Researcher: The target is a bacterial DUF2271 domain-containing protein, with this sequence: MNIGLIAPLLAAFLFWSESLTSVTTSEVSLRCMIQMVNYDGEGAYVIVGLVDSEGKYLDTLYVLGDDEDWYYELEEWWKFFGRSKDSIDGITGPTLGGGERTILQLNLKEDWLDRGYGLRFETGVENEGYFPREVVIPLTSDLQHGKHPGEGFIRYVRLAIG

The starting design is a 70-residue minibinder: SEEEAERLEDELDELLLKGKVRYPDLIPKLNEYSKTADPDKGGEPEYWEKKIAELEAMIAEAKAEAEAAQ

How does it sit on the target?

Modeller: All structures and binding effects here are computed, not measured. The binder lays two helices against the target's strands. On helix 1, Glu9, Asp10, Asp13 and Glu14 form salt bridges with a basic patch made of target Arg101, Lys147, Arg155 and Arg158, while Leu16 and Leu17 rest against target Met33. Helix 2 runs along target Gly99, Glu100, Arg101 and Ile103.

Researcher: What does the substitution D13T do, in helix 1?

Modeller: Predicted affinity is lower, so the starting design remains the incumbent. Asp13 forms salt bridges with target Arg101 and Arg158 and a hydrogen bond with Tyr156. Threonine still touches target Met33 and hydrogen-bonds to Arg158, but a neutral hydroxyl is probably a poor replacement for a carboxylate between two arginines.

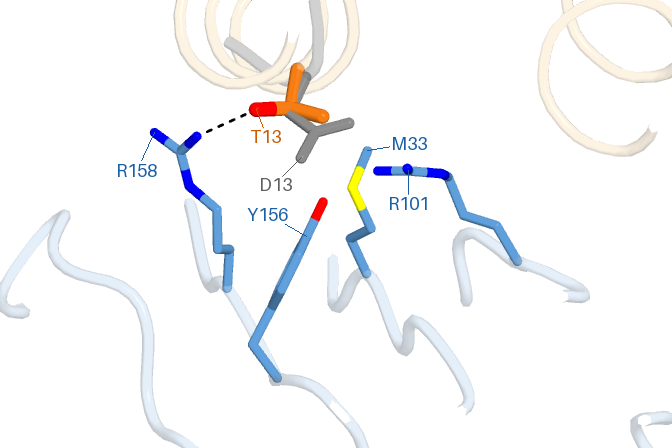
D13T, with the old side chain gray, the new one orange, and target Met33, Arg101, Tyr156 and Arg158 blue. Here and below, any dashes link polar atoms that lie close in one sampled model; a bond that most other predictions lack is treated as absent in the text.

Researcher: And G42M, in a binder loop?

Modeller: This candidate is predicted to bind better and becomes the incumbent. Neither glycine nor methionine has a lasting contact with the target, and binder Glu14 loses its salt bridge to target Arg158, so the contacts don't explain the gain.

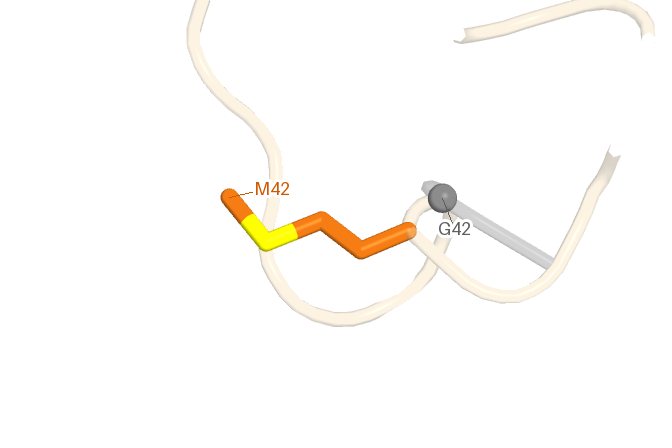
G42M, with no target residue near enough to draw.

Researcher: What about L30D, in helix 2?

Modeller: It is predicted to impair binding severely and is dropped. Leu30 lies against target Arg101, whereas aspartate only grazes target Asn38. The binder shifts, and its Asn31 loses contact with target Glu100 and the Arg101 backbone. Helix 2 may need a nonpolar side chain here to stay seated.

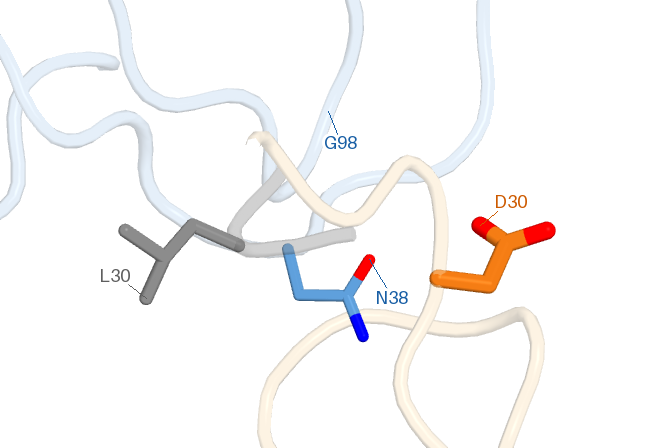
L30D near target Asn38 and Gly98, with the old binder overlaid on the new pose.

Researcher: How do K20A and S34L fare together?

Modeller: Predicted affinity is higher, and both are kept. Lys20 has no stable partner, but in a shifted pose Ala20 nestles against target Arg31 and Ile103, with a backbone hydrogen bond to Arg31. Position 34 trades serine's hydrogen bonds with target Gln35 and Asn38 for leucine's packing across Arg101, Thr102 and Ile103. Closer nonpolar contact plausibly helps, though neither substitution can be credited alone.

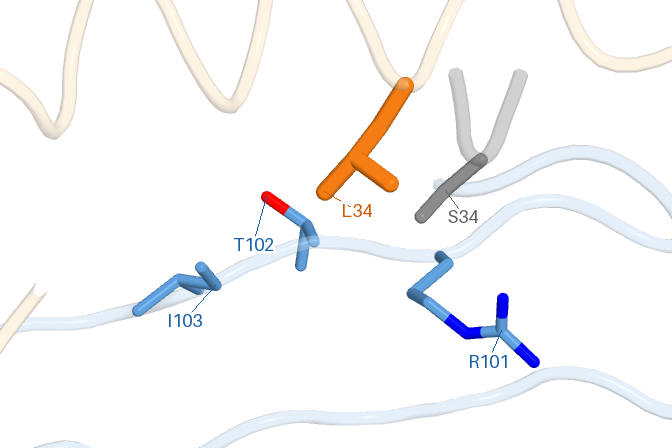
S34L beside target Arg101, Thr102 and Ile103, with the old binder overlaid on the new pose.

Researcher: What happens with G19A, in helix 1?

Modeller: It is predicted to improve binding and joins the incumbent. Neither residue holds a contact with the target. Alanine favors a helix more than glycine does, so the benefit may lie in a steadier binder.

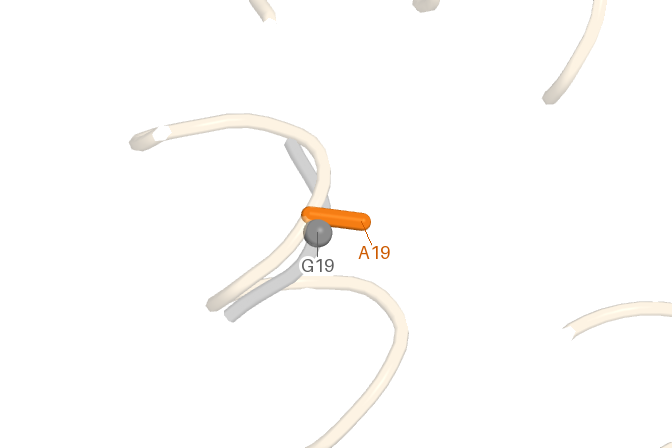
G19A, with no target residue close enough to show.

Researcher: And P45V, in helix 3?

Modeller: Predicted affinity is about the same, so Pro45 stays. Neither proline nor valine engages the target, which fits the lack of effect.

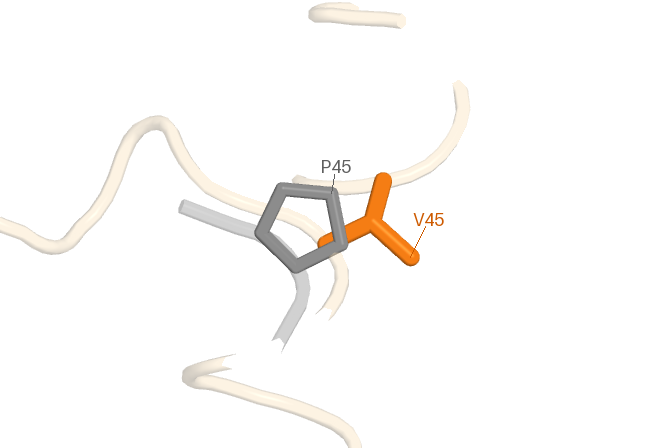
P45V, with no target residue within drawing range.

Researcher: What does D13K do?

Modeller: By the model, this candidate is far less likely to bind, and it is discarded. It cannot be placed on the target with confidence, so its contacts are unknown. The likely trouble is a positive charge where aspartate pairs with target Arg101 and Arg158.

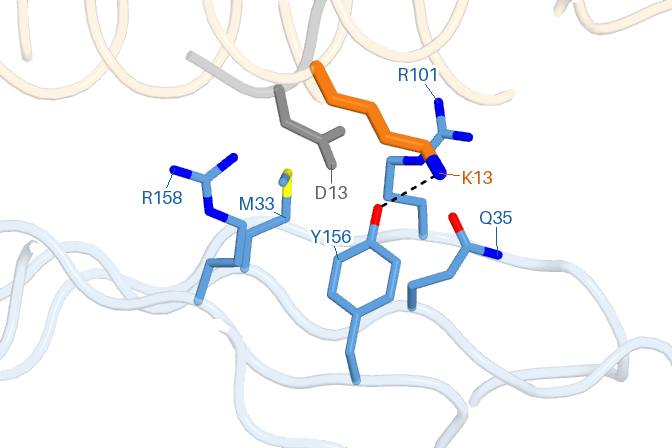
D13K with target Met33, Gln35, Arg101, Tyr156 and Arg158.

Researcher: How about E9R with L34R, one in each of the first two helices?

Modeller: The pair is predicted to bind worse, and neither is kept. Glu9 forms salt bridges with target Arg101 and Arg155, while Arg9 puts a like charge beside Arg155. Arg34 only skims the surface around target Arg101 and Thr102, where leucine packs. Binder Asp13 also loses its bridge to target Arg101. Either substitution could be responsible, or both.

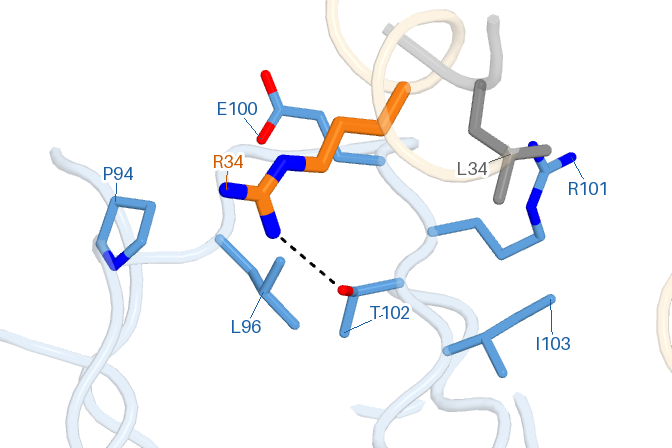
L34R among target Pro94, Leu96, Glu100, Arg101, Thr102 and Ile103.

Researcher: And A37F, in the loop after helix 2?

Modeller: Predicted affinity is higher, making this the incumbent. Alanine has no regular contact, but the phenyl ring reaches target Arg101, and binder Leu16 regains contact with target Met33. An aromatic face suits arginine's long chain and flat charged group, which may account for the gain.

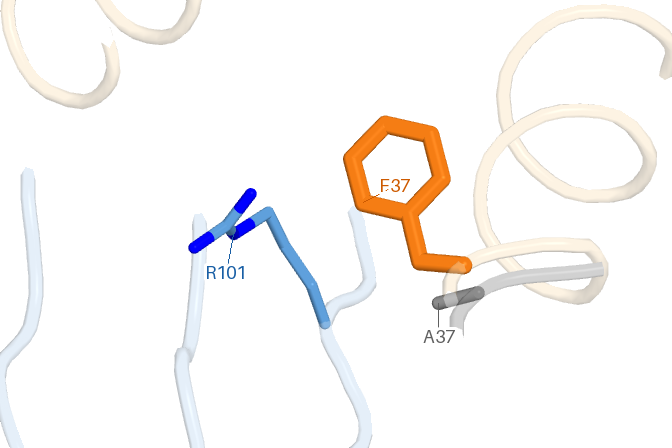
A37F beside target Arg101.

Researcher: What comes of D10N with E14K, both in helix 1?

Modeller: Predicted binding is essentially unchanged, and the incumbent stands. Asn10 replaces aspartate's salt bridges to target Lys147 and Arg158 with hydrogen bonds to the same residues. Position 14 only brushes target Arg158, whichever charge it carries. These two acids appear dispensable, at least when exchanged together.

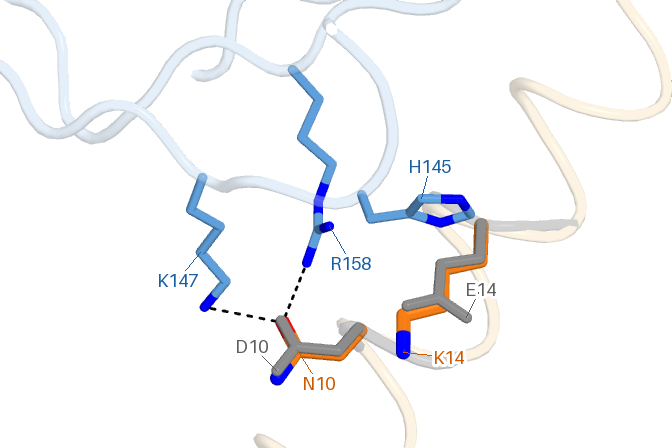
D10N and E14K near target His145, Lys147 and Arg158.

Researcher: What about L34R by itself?

Modeller: Predicted affinity is much lower, so Leu34 stays. Arginine gains a salt bridge to target Glu100 and a hydrogen bond to the Arg101 backbone, but gives up leucine's contact with Ile103. Binder Asn31 also loses its hydrogen bond to target Thr102. The new polar bonds apparently cannot make up for leucine's nonpolar fit.

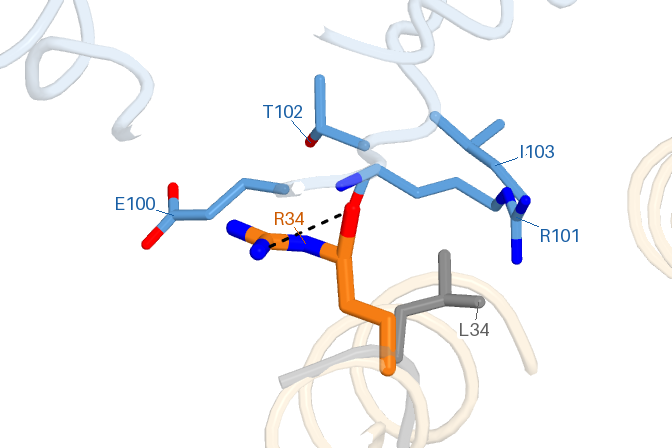
L34R with target Glu100, Arg101, Thr102 and Ile103.

Researcher: How does D13L fare?

Modeller: It is predicted to bind far worse and is set aside. Leucine is close to aspartate in size and still touches target Met33 and Arg158, but both salt bridges and the hydrogen bond to target Tyr156 disappear. Filling the space seems insufficient here.

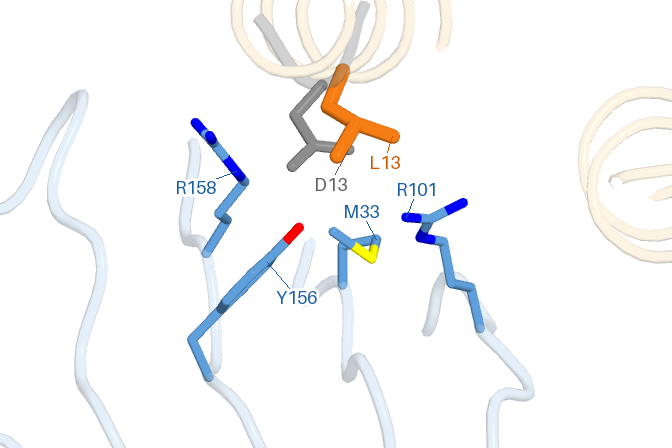
D13L amid target Met33, Arg101, Tyr156 and Arg158.

Researcher: And E9F?

Modeller: That substitution is predicted to impair binding, so Glu9 remains. The ring lies against target Arg101 and Tyr156, but cannot reproduce glutamate's salt bridges to Arg101 and Arg155 or its hydrogen bond to Tyr156. Binder Asp10 loses its bridge to target Arg158 too. A preference for negative charge would fit both this candidate and the one containing E9R.

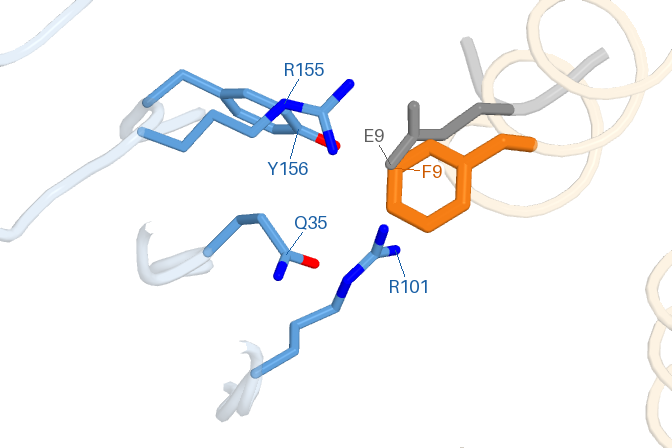
E9F near target Gln35, Arg101, Arg155 and Tyr156.

Researcher: What do A20N and L34S do together?

Modeller: They make the design much less likely to bind, by the model, and neither is adopted. Asn20 retains alanine's contacts with target Arg31 and Ile103. Ser34 still meets target Arg101 but lacks leucine's reach to Thr102 and Ile103. That suggests lost packing at position 34, although a cost from the larger, polar Asn20 can't be excluded.

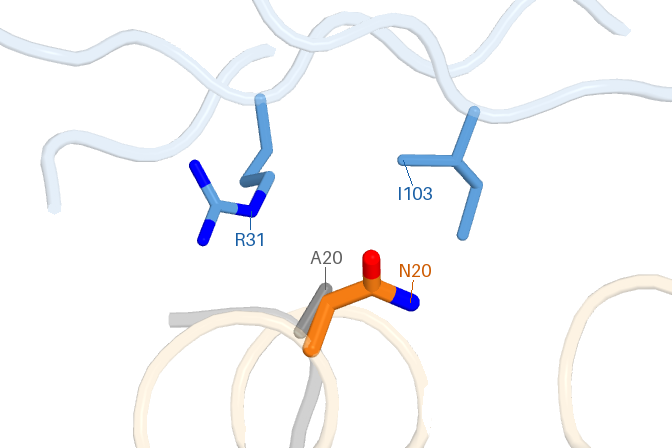
A20N beside target Arg31 and Ile103.

Researcher: What about P39Q, in the loop after helix 2?

Modeller: Predicted affinity hardly moves, and Pro39 is retained. Both residues sit against target Asn38 and Gly99. Glutamine adds a hydrogen bond to the Gly99 backbone, perhaps offset by binder Leu16 and Leu17 losing touch with target Met33 and Arg31, respectively.

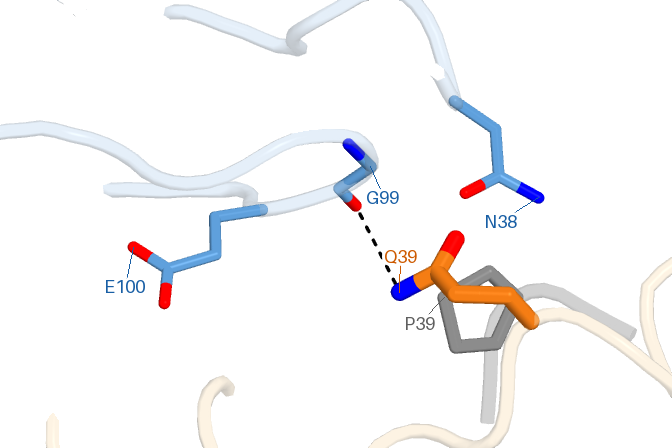
P39Q with target Asn38, Gly99 and Glu100.

Researcher: And D13F?

Modeller: Predicted affinity is far lower, so Asp13 stays. Phenylalanine contacts target Met33, Arg101 and Arg158 without aspartate's salt bridges or hydrogen bond, and binder Glu9 loses its own bridge to Arg101. Threonine, lysine, leucine and phenylalanine all lack the carboxylate, the simplest explanation for their shared direction.

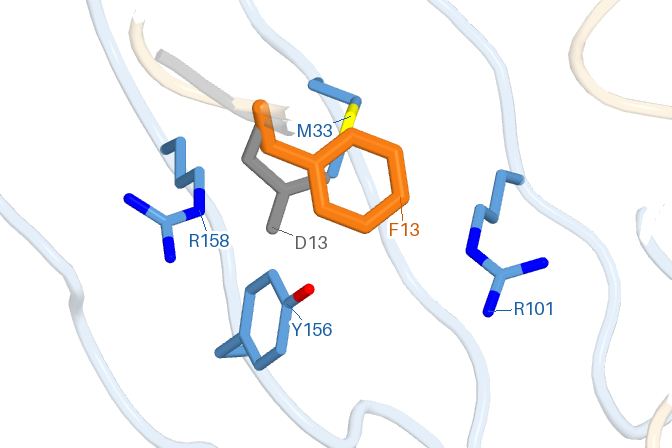
D13F among target Met33, Arg101, Tyr156 and Arg158.

Researcher: What does F37D do?

Modeller: This candidate is predicted to bind worse and is dropped. An acid might seem a natural partner for target Arg101, but the short aspartate scarcely reaches it and forms no salt bridge. Losing the ring's packing is the probable cost.

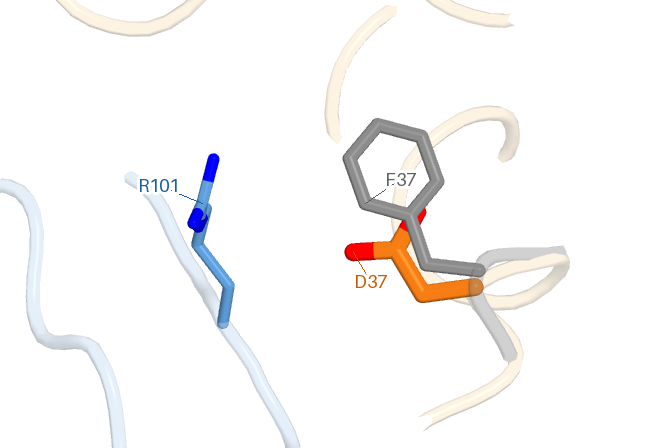
F37D near target Arg101.

Researcher: And F37Y?

Modeller: Predicted affinity is lower, leaving Phe37 in place. Tyrosine rests on target Arg101 as phenylalanine does, but binder Leu17 loses contact with target Arg31, and binder Pro39 with target Gly99. The added hydroxyl may disturb the fit, though the contacts don't show how.

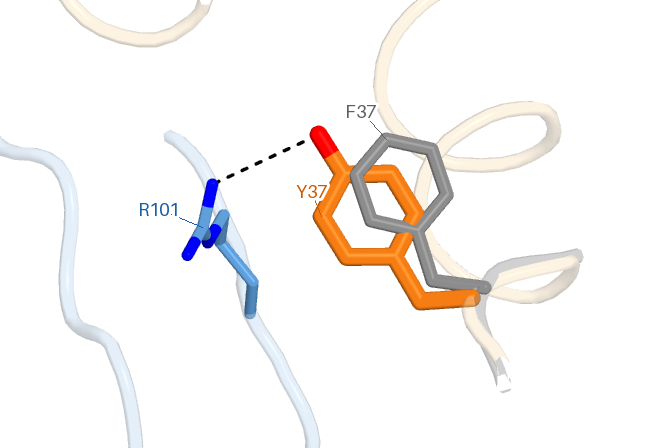
F37Y beside target Arg101.

Researcher: How do L16I and V21M fare, in helix 1?

Modeller: They are predicted to bind about as well as the incumbent, which stays. Ile16 preserves leucine's contacts with target Met33 and Ile103. Met21 meets target Arg31, Ala160 and Ile161 instead of valine's partner Gly162, while binder Ala20 loses target Ile103. One nonpolar arrangement seems to replace another of similar value.

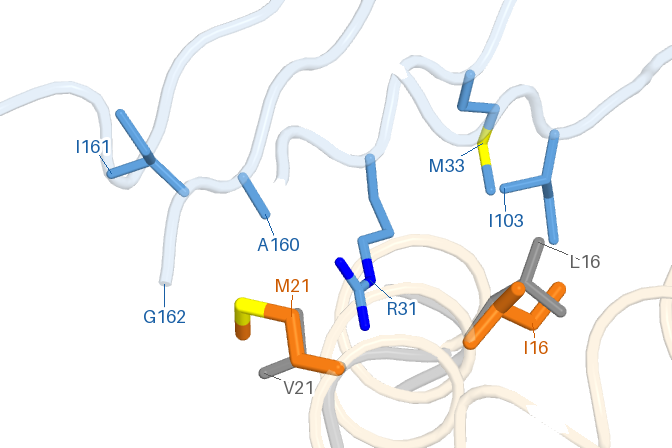
L16I and V21M with target Arg31, Met33, Ile103, Ala160, Ile161 and Gly162.

Researcher: Which design is best overall?

Modeller: The one carrying G19A, K20A, S34L, A37F and G42M. It is predicted to bind far better than the start, with a confidently modelled interface. Its sequence is: SEEEAERLEDELDELLLKAAVRYPDLIPKLNEYLKTFDPDKMGEPEYWEKKIAELEAMIAEAKAEAEAAQ

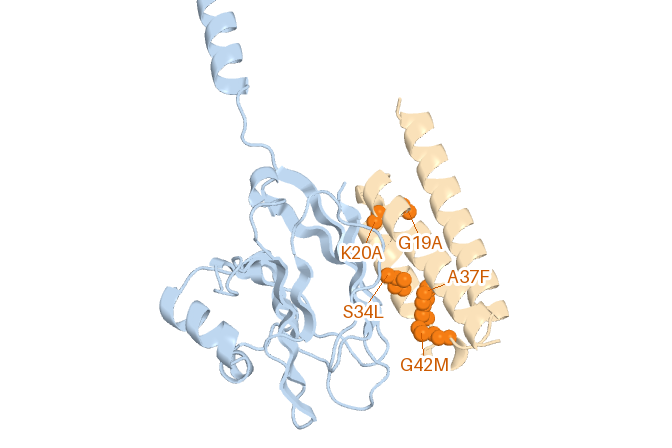
The final complex, with the target pale blue, the binder pale orange and side chains that differ from the start as orange spheres.

Researcher: What does this target want from a binder?

Modeller: The predictions favor acids at binder positions 9 and 13, facing target Arg101, Arg155, Tyr156 and Arg158. Every replacement tried for Asp13 lowers predicted affinity, most of them sharply, whereas the charges at 10 and 14 look less important.

Beside those acids, they favor nonpolar packing: binder Leu30 against target Ile103, Leu34 across target Arg101 to Ile103, and Phe37 on target Arg101. Binder Leu16, Leu17, Ala20 and Val21 extend that surface, with some latitude at 16 and 21, though Ala20's own contribution is never isolated. Ala19 and Met42 are favored without any steady target contact.

The predictions argue against removing or reversing the charge at 9 or 13, putting charged or small polar side chains at 30 or 34, and replacing Phe37 with aspartate or even tyrosine. An extra hydrogen bond or salt bridge is no guarantee of higher predicted affinity, especially when it costs existing packing.